# Fitting a minibinder to a bacterial AAA ATPase

The binder covers a mostly helical surface, where nonpolar side chains lie among lysines and arginines. The target is a bacterial ATPase of the AAA family, or possibly one domain of it.

Target sequence: MVLTSNNYRDMSDALKRRCIHIYIEYPERDLELRIVTIKIPGITERLAGQVVDAVRRVRGVDLKKKPCISETIDWARALIALNVEDITPEVLVETLNMLCKYRSDAEAVKLRAQELLG

Starting binder, 74 residues: PERLKRRVRRMLLSLLNEDQRRRLERNYDAIFERAYRFYQRRTGEEEPESPILFFYIMEDFFEENGFEELLDAQ

The predicted pose of the binder on its target:
Amino acid sequence: MVLTSNNYRDMSDALKRRCIHIYIEYPERDLELRIVTIKIPGITERLAGQVVDAVRRVRGVDLKKKPCISETIDWARALIALNVEDITPEVLVETLNMLCKYRSDAEAVKLRAQELLG
Amino acid sequence: PERLKRRVRRMLLSLLNEDQRRRLERNYDAIFERAYRFYQRRTGEEEPESPILFFYIMEDFFEENGFEELLDAQ
């Protein structure tokens, strides 16, 4: 008899939010890259590097809420699911909702997408 | 590892209801040891350099083994 348990899923989400809240520091590039590559087995070094560098450039924009490492991981998984091999300004703009919570932040990044990635 | 173990315990207890806390207290040493070995296998590191990385790997450990099942392990 196997019972489906939403508790472990709810706990994982709560744990993730608690970790982000406790550790609000933005990691150095090398640590962020290691976390992405370990959390996402099979991601290419090329894509992992592009993801991390793109997110770090987005953090350089004056945003109300900057993307944390959880957003980096989620974004990388989404790009793989979309079969993205290279992160272009168009890809960034199309997926901005994963990195920015506020519309104003998304607009600020969108206006600079070519500069950030070009 | 004793500082990380205390830190992880404190964090987990802050997230759990009273019943889960009691169950965690019964099994925490074993759960942490398994999580630590899982981390070592996943990263190749003998000791975690970063609590942040450890927490993210521990999330995978809980997901793969089932958090509630770990609390009830004997």

The structures here are modeled, so every effect on binding is a prediction rather than a measurement. Each step makes one or more swaps in the binder and is compared with the best design so far.

## The third helix and its neighbors

What happens with serine 14 to glycine, proline 51 to methionine and phenylalanine 62 to glutamine?

Prediction: The variant comes out far behind, with no reliable placement on the target. Pro51 had rested against target Tyr23, and glycine may loosen the first helix, but no single swap can be blamed.

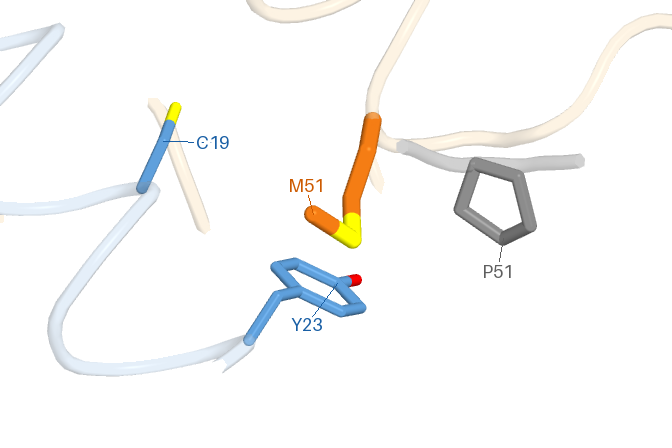
Proline 51 to methionine, overlaid on the earlier pose near target Cys19 and Tyr23, with the old side chain gray, the new one orange and target residues blue. Throughout, dashed lines are the polar contacts of just the one model drawn; the description keeps to bonds found in a majority of the models.

How does isoleucine 57 to valine fare?

Prediction: It comes out ahead and is kept. The shorter valine only grazes target Ile38, while the binder's Thr43 gains a backbone hydrogen bond to target Arg34. Less bulk may let the neighboring helix settle.

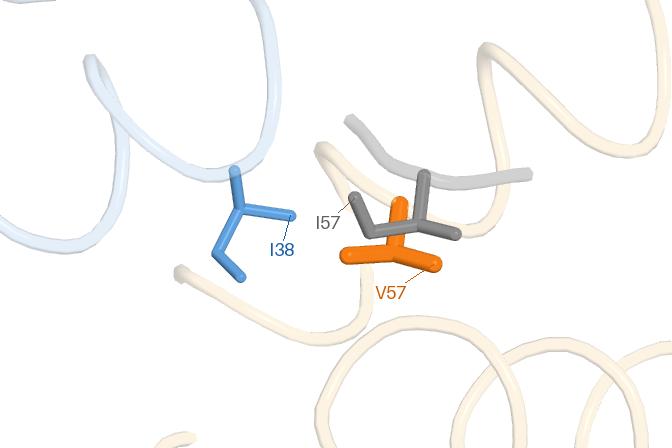
Isoleucine 57 to valine beside target Ile38.

What about methionine 11 to phenylalanine, arginine 42 to lysine and tyrosine 56 to isoleucine?

Prediction: Together they fall behind. Position 56 loses target Ile20, Ile69 and Ile73, and Lys42 hardly reaches target Ile38. Phe11 trades target Cys19 and Tyr23 for Leu15, Arg18 and Ile22. Any of these changes could contribute.

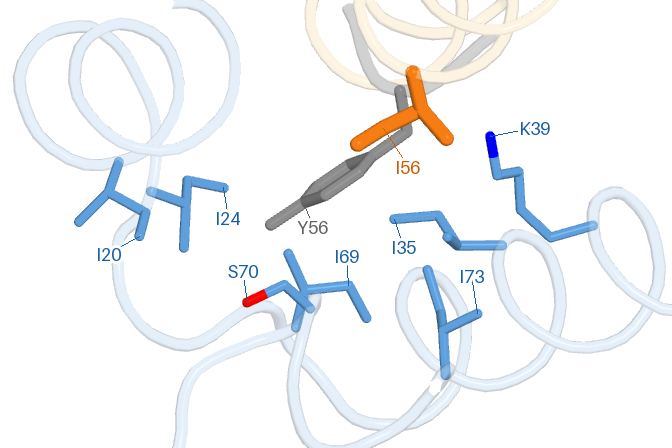
Tyrosine 56 to isoleucine among target Ile35, Lys39, Ile69 and Ile73.

And methionine 11 to alanine alone?

Prediction: It comes out level and is not kept. The binder shifts, and alanine meets target Leu15 instead of Cys19 and Tyr23, suggesting that the long side chain is dispensable.

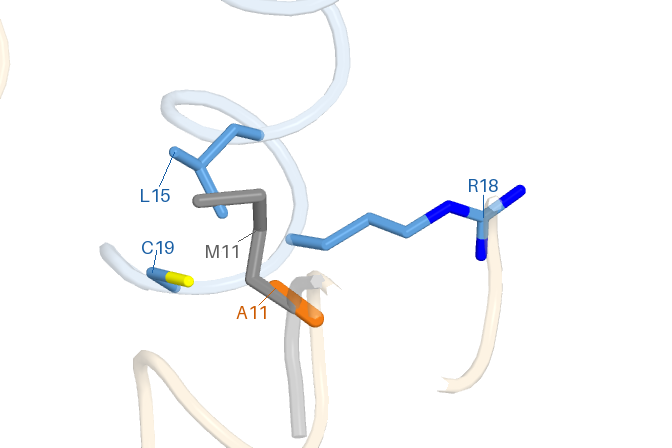
Methionine 11 to alanine near target Leu15, Arg18 and Cys19, with the old binder overlaid on the new pose.

What if methionine 11 to alanine comes with isoleucine 52 to leucine?

Prediction: The pair comes out ahead, and both stay. Isoleucine only skimmed the target, whereas leucine nestles against target Cys19, Tyr23, Pro27, Ile35 and Ile69, with a backbone hydrogen bond to Tyr23. Since alanine alone was neutral, leucine probably supplies the gain, its branch sitting farther out to reach this nonpolar hollow.

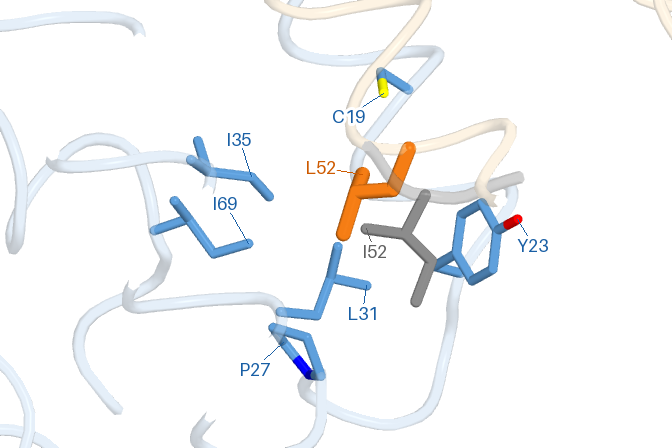
Isoleucine 52 to leucine among target Tyr23, Pro27, Ile35 and Ile69.

## The charged contacts and the flanking helices

What follows from leucine 12 to tyrosine, glutamate 45 to aspartate, leucine 53 to tryptophan and glutamate 59 to aspartate?

Prediction: The design lands far behind, without a dependable pose. Glu45 had formed a salt bridge with target Arg34, and Glu59 with target Lys16 and Lys39. Aspartates may be too short for these, or the larger rings may crowd the interface.

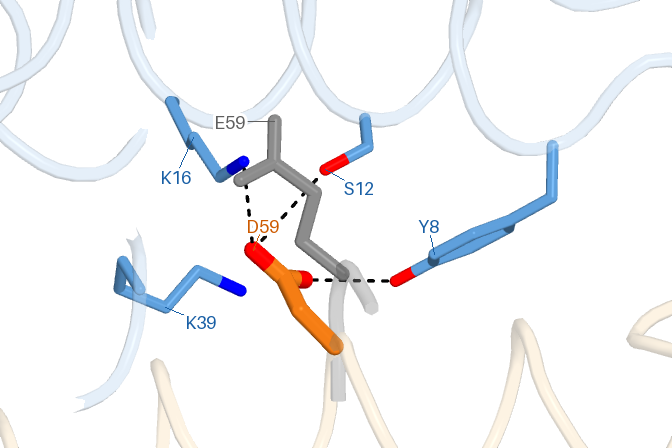
Glutamate 59 to aspartate near target Ser12, Lys16 and Lys39.

How do leucine 12 to phenylalanine and tyrosine 56 to isoleucine do?

Prediction: They come out behind. Phe12 adds contact with target Met11, but position 56 gives up target Cys19, Ile69 and a hydrogen bond to Ser70. Isoleucine here has now appeared in two setbacks, though never alone.

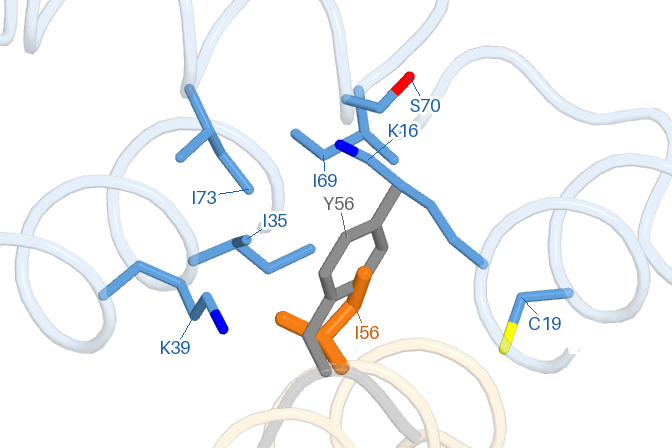
Tyrosine 56 to isoleucine near target Cys19, Ile69 and Ser70.

What of arginine 42 to lysine with phenylalanine 67 to histidine?

Prediction: This pair also trails. Lys42 still lies against target Ile38, and His67 keeps target Tyr8 and Met11 while adding hydrogen bonds to their backbone. The contacts do not explain the loss.

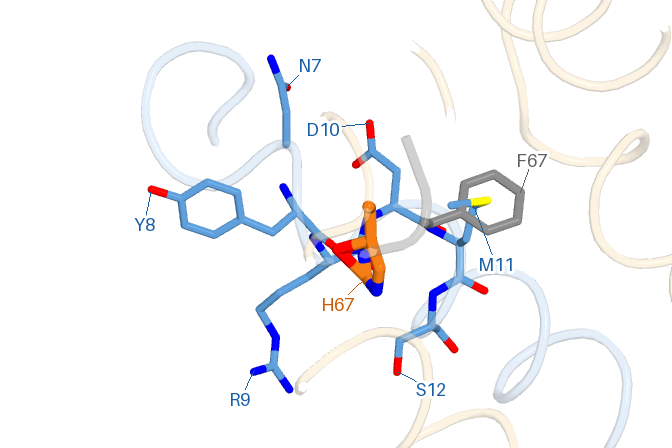
Phenylalanine 67 to histidine beside target Tyr8 and Met11.

Where do arginine 7 to alanine, arginine 42 to alanine and glutamate 59 to isoleucine lead?

Prediction: Far behind, with no trustworthy docking. Isoleucine cannot replace Glu59's salt bridges to target Lys16 and Lys39, and alanine lacks Arg42's reach toward target Ile38. Either could matter.

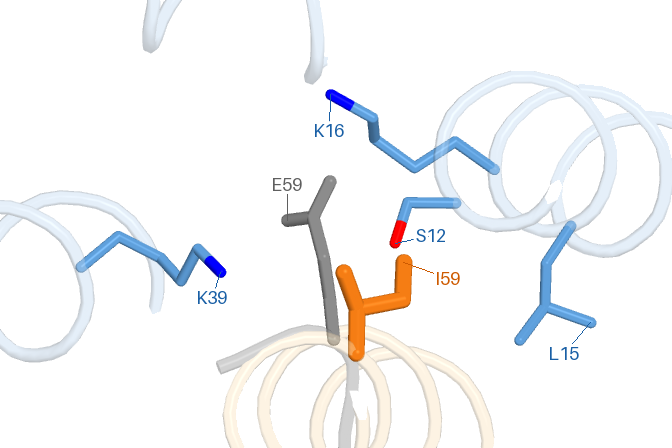
Glutamate 59 to isoleucine near target Lys16 and Lys39.

Does arginine 10 to glutamate make a difference?

Prediction: The designs are about even, so arginine stays. Neither side chain holds a steady target contact, which may be why reversing the charge matters little.

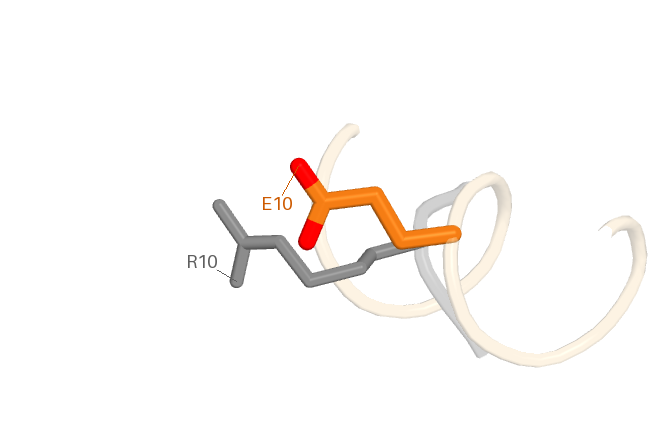
Arginine 10 to glutamate, with no target residue near enough to draw.

## The central patch and its rim

What comes of proline 51 to alanine and tyrosine 56 to asparagine?

Prediction: They come out ahead and are carried forward. The binder shifts, and Ala51 brushes target Ile22. Asn56 retains target Ile35 and Lys39, including the backbone hydrogen bond to Lys39, but loses the tyrosine's other partners. Fewer contacts do not explain a gain, but they suggest that lost packing alone did not cause the earlier setbacks with Ile56.

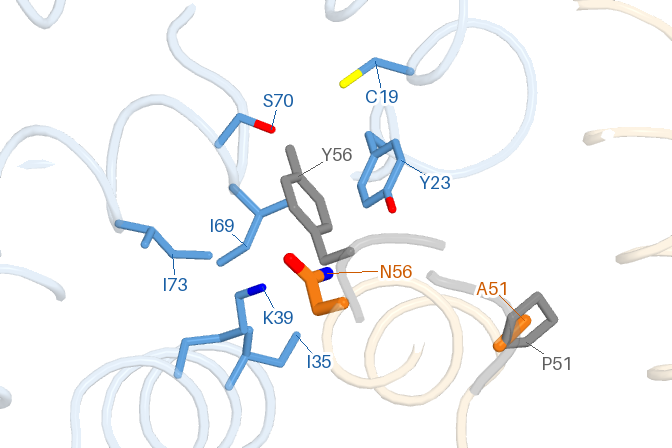
Tyrosine 56 to asparagine and proline 51 to alanine near target Tyr23, Ile35 and Lys39.

How about arginine 42 to aspartate with phenylalanine 55 to methionine?

Prediction: The variant drops far behind and finds no convincing pose. Phe55 had lain against target Ile22 and Tyr23, where flexible methionine may be a poor substitute for a flat ring. The charge reversal at 42 could equally be responsible.

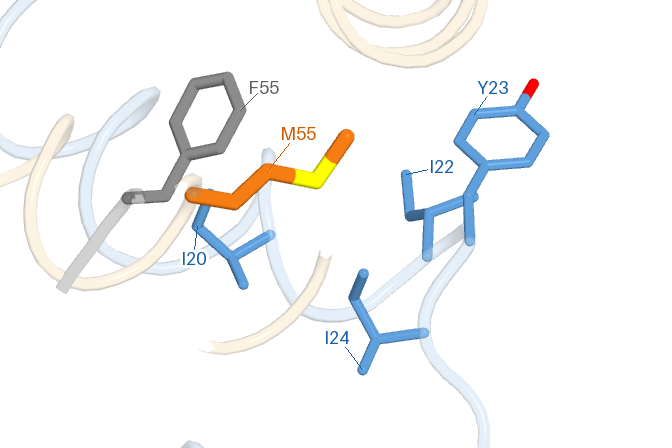
Phenylalanine 55 to methionine beside target Ile22 and Tyr23.

What do leucine 53 to methionine and glycine 66 to aspartate bring?

Prediction: Roughly a tie, and neither is adopted. Met53 adds target Leu31 to the existing contacts with Arg34, Ile35 and Ile38, and Asp66 hydrogen-bonds to target Tyr8, without evident benefit.

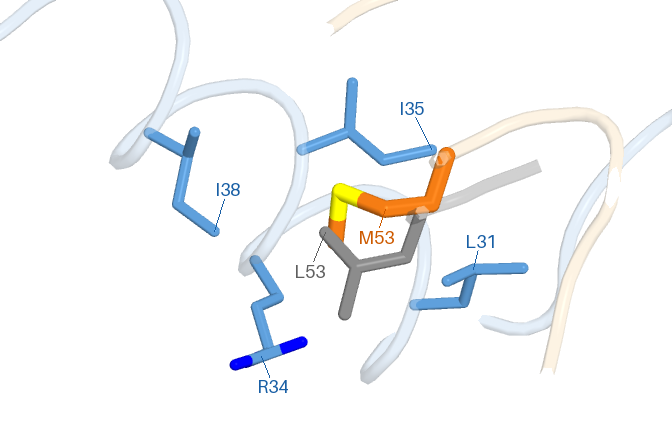
Leucine 53 to methionine among target Leu31, Arg34, Ile35 and Ile38.

What happens with arginine 7 to lysine, leucine 15 to phenylalanine, glutamate 45 to alanine and leucine 52 to alanine?

Prediction: The set comes out far behind. In a shifted pose, Ala52 leaves the hollow and touches only target Ile24. Position 45 loses its salt bridge to target Arg34, though the binder's Glu49 forms one. Phe15 gains contacts, but emptying the hollow plausibly outweighs them.

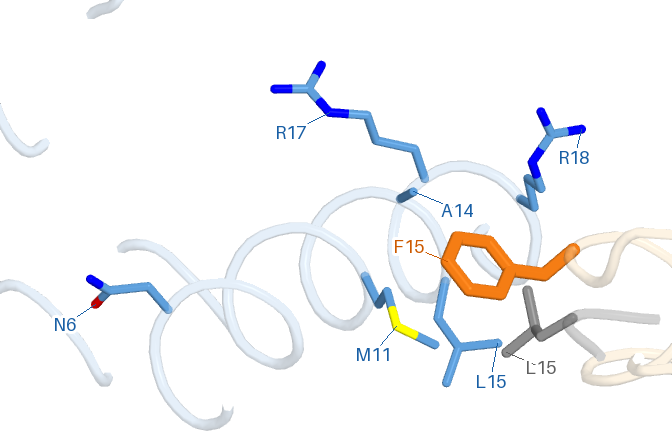
Leucine 15 to phenylalanine near target Met11, Ala14, Leu15 and Arg18.

And arginine 10 to glutamate, leucine 15 to valine, leucine 53 to methionine and glycine 66 to aspartate together?

Prediction: This combination moves ahead, and all four stay. The binder shifts: Val15 meets target Met11 and Ala14, Ala11 settles against target Ala14, Leu15 and Arg18, and Met53 again reaches target Leu31. The other three swaps were neutral earlier, so the smaller valine may be what seats the first helix, although it is never tested alone.

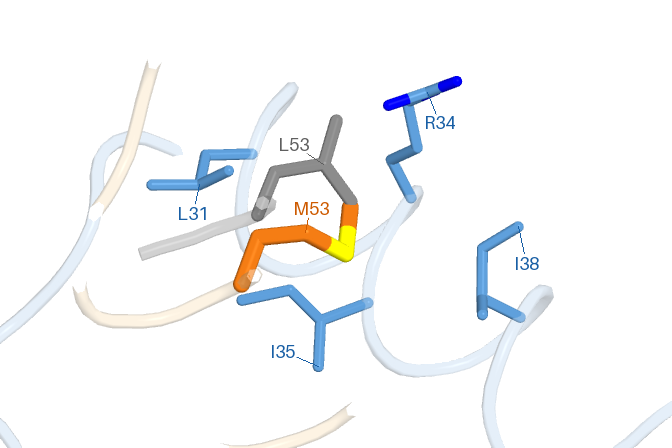
Leucine 53 to methionine beside target Leu31, Arg34, Ile35 and Ile38.

## The second helix and the outer positions

How do arginine 7 to alanine, asparagine 17 to serine and threonine 43 to valine fare?

Prediction: They come out ahead and are retained. Val43 preserves the backbone hydrogen bond to target Arg34, Ala7 only grazes the target, and Ser17 makes no lasting contact. The binder's Glu10 now lies against target Arg18. Removing a positive charge nearby may help, but the credit cannot be divided.

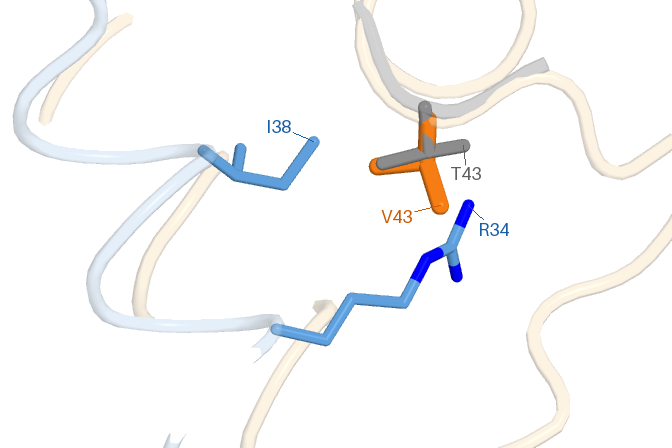
Threonine 43 to valine near target Arg34 and Ile38.

What about valine 43 to glutamate?

Prediction: It falls far behind, with no credible pose. An acid near target Arg34 might look attractive, but the existing hydrogen bond involves backbone. Threonine and valine are both compact, branched and uncharged, so a long, charged side chain may not fit here.

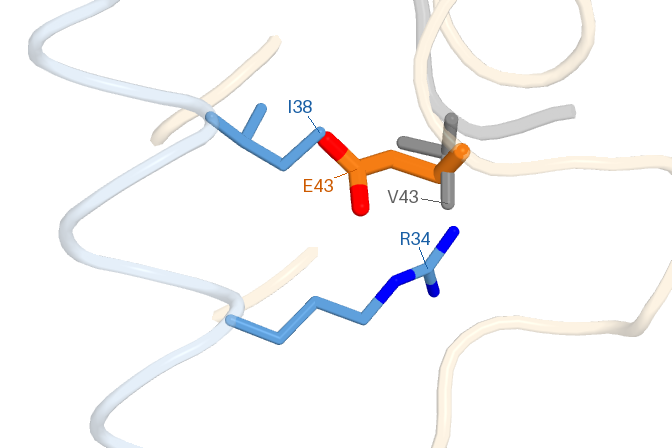
Valine 43 to glutamate, overlaid on the earlier pose near target Arg34 and Ile38.

Do proline 1 to methionine and glutamate 33 to alanine matter?

Prediction: The result is level, and neither is kept. Neither position steadily touches the target before or after.

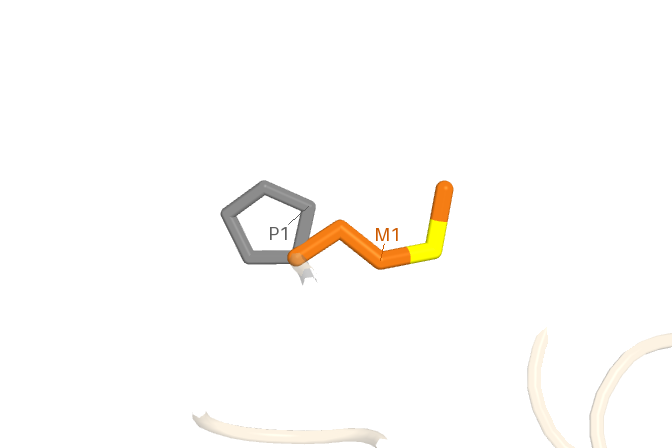
Proline 1 to methionine, with no target residue near enough to draw.

## What this target wants

The best design overall is the one that introduced Ala7, Ser17 and Val43. It comes out far ahead of the start in the prediction, with a confidently modeled interface.

Final binder: PERLKRAVREALLSVLSEDQRRRLERNYDAIFERAYRFYQRRVGEEEPESALMFFNVMEDFFEENDFEELLDAQ

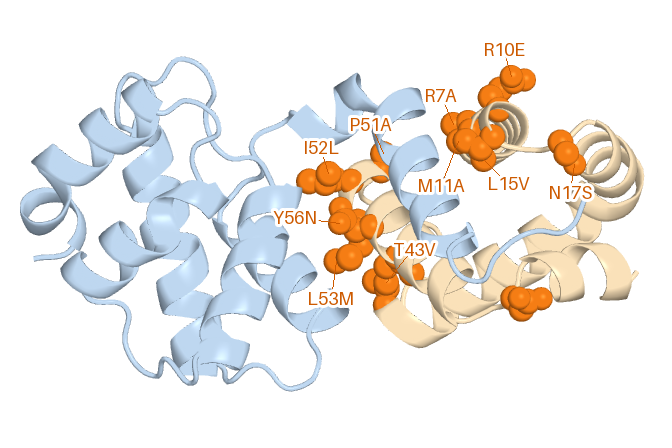
The final complex, with the target pale blue, the binder pale orange and side chains that differ from the start as orange spheres.

The predictions favor a nonpolar center on the binder's third helix. Leu52, the best-supported choice, fills the hollow around target Tyr23, Pro27, Ile35 and Ile69. Phe55 lies against target Ile22 and Tyr23, and leucine or methionine at 53 covers target Ile35 and Ile38.

Around this center, the favored designs keep acids opposite basic residues: binder Glu45 with target Arg34, and binder Glu59 and Asp60 with target Lys39. They also keep Arg42 against target Ile38 and Phe67 against target Met11, though none of these is tested alone.

Elsewhere, modest side chains do well in the models: Ala11 and Val15 against the target helix carrying Ala14, Asn56 beside target Lys39, Val57, and threonine or valine at 43. The clearest thing to avoid is glutamate at 43. Shrinking Leu52, shortening or removing the glutamates at 45 and 59, and replacing Arg42 or Phe55 also look risky, although that evidence comes only from combined swaps.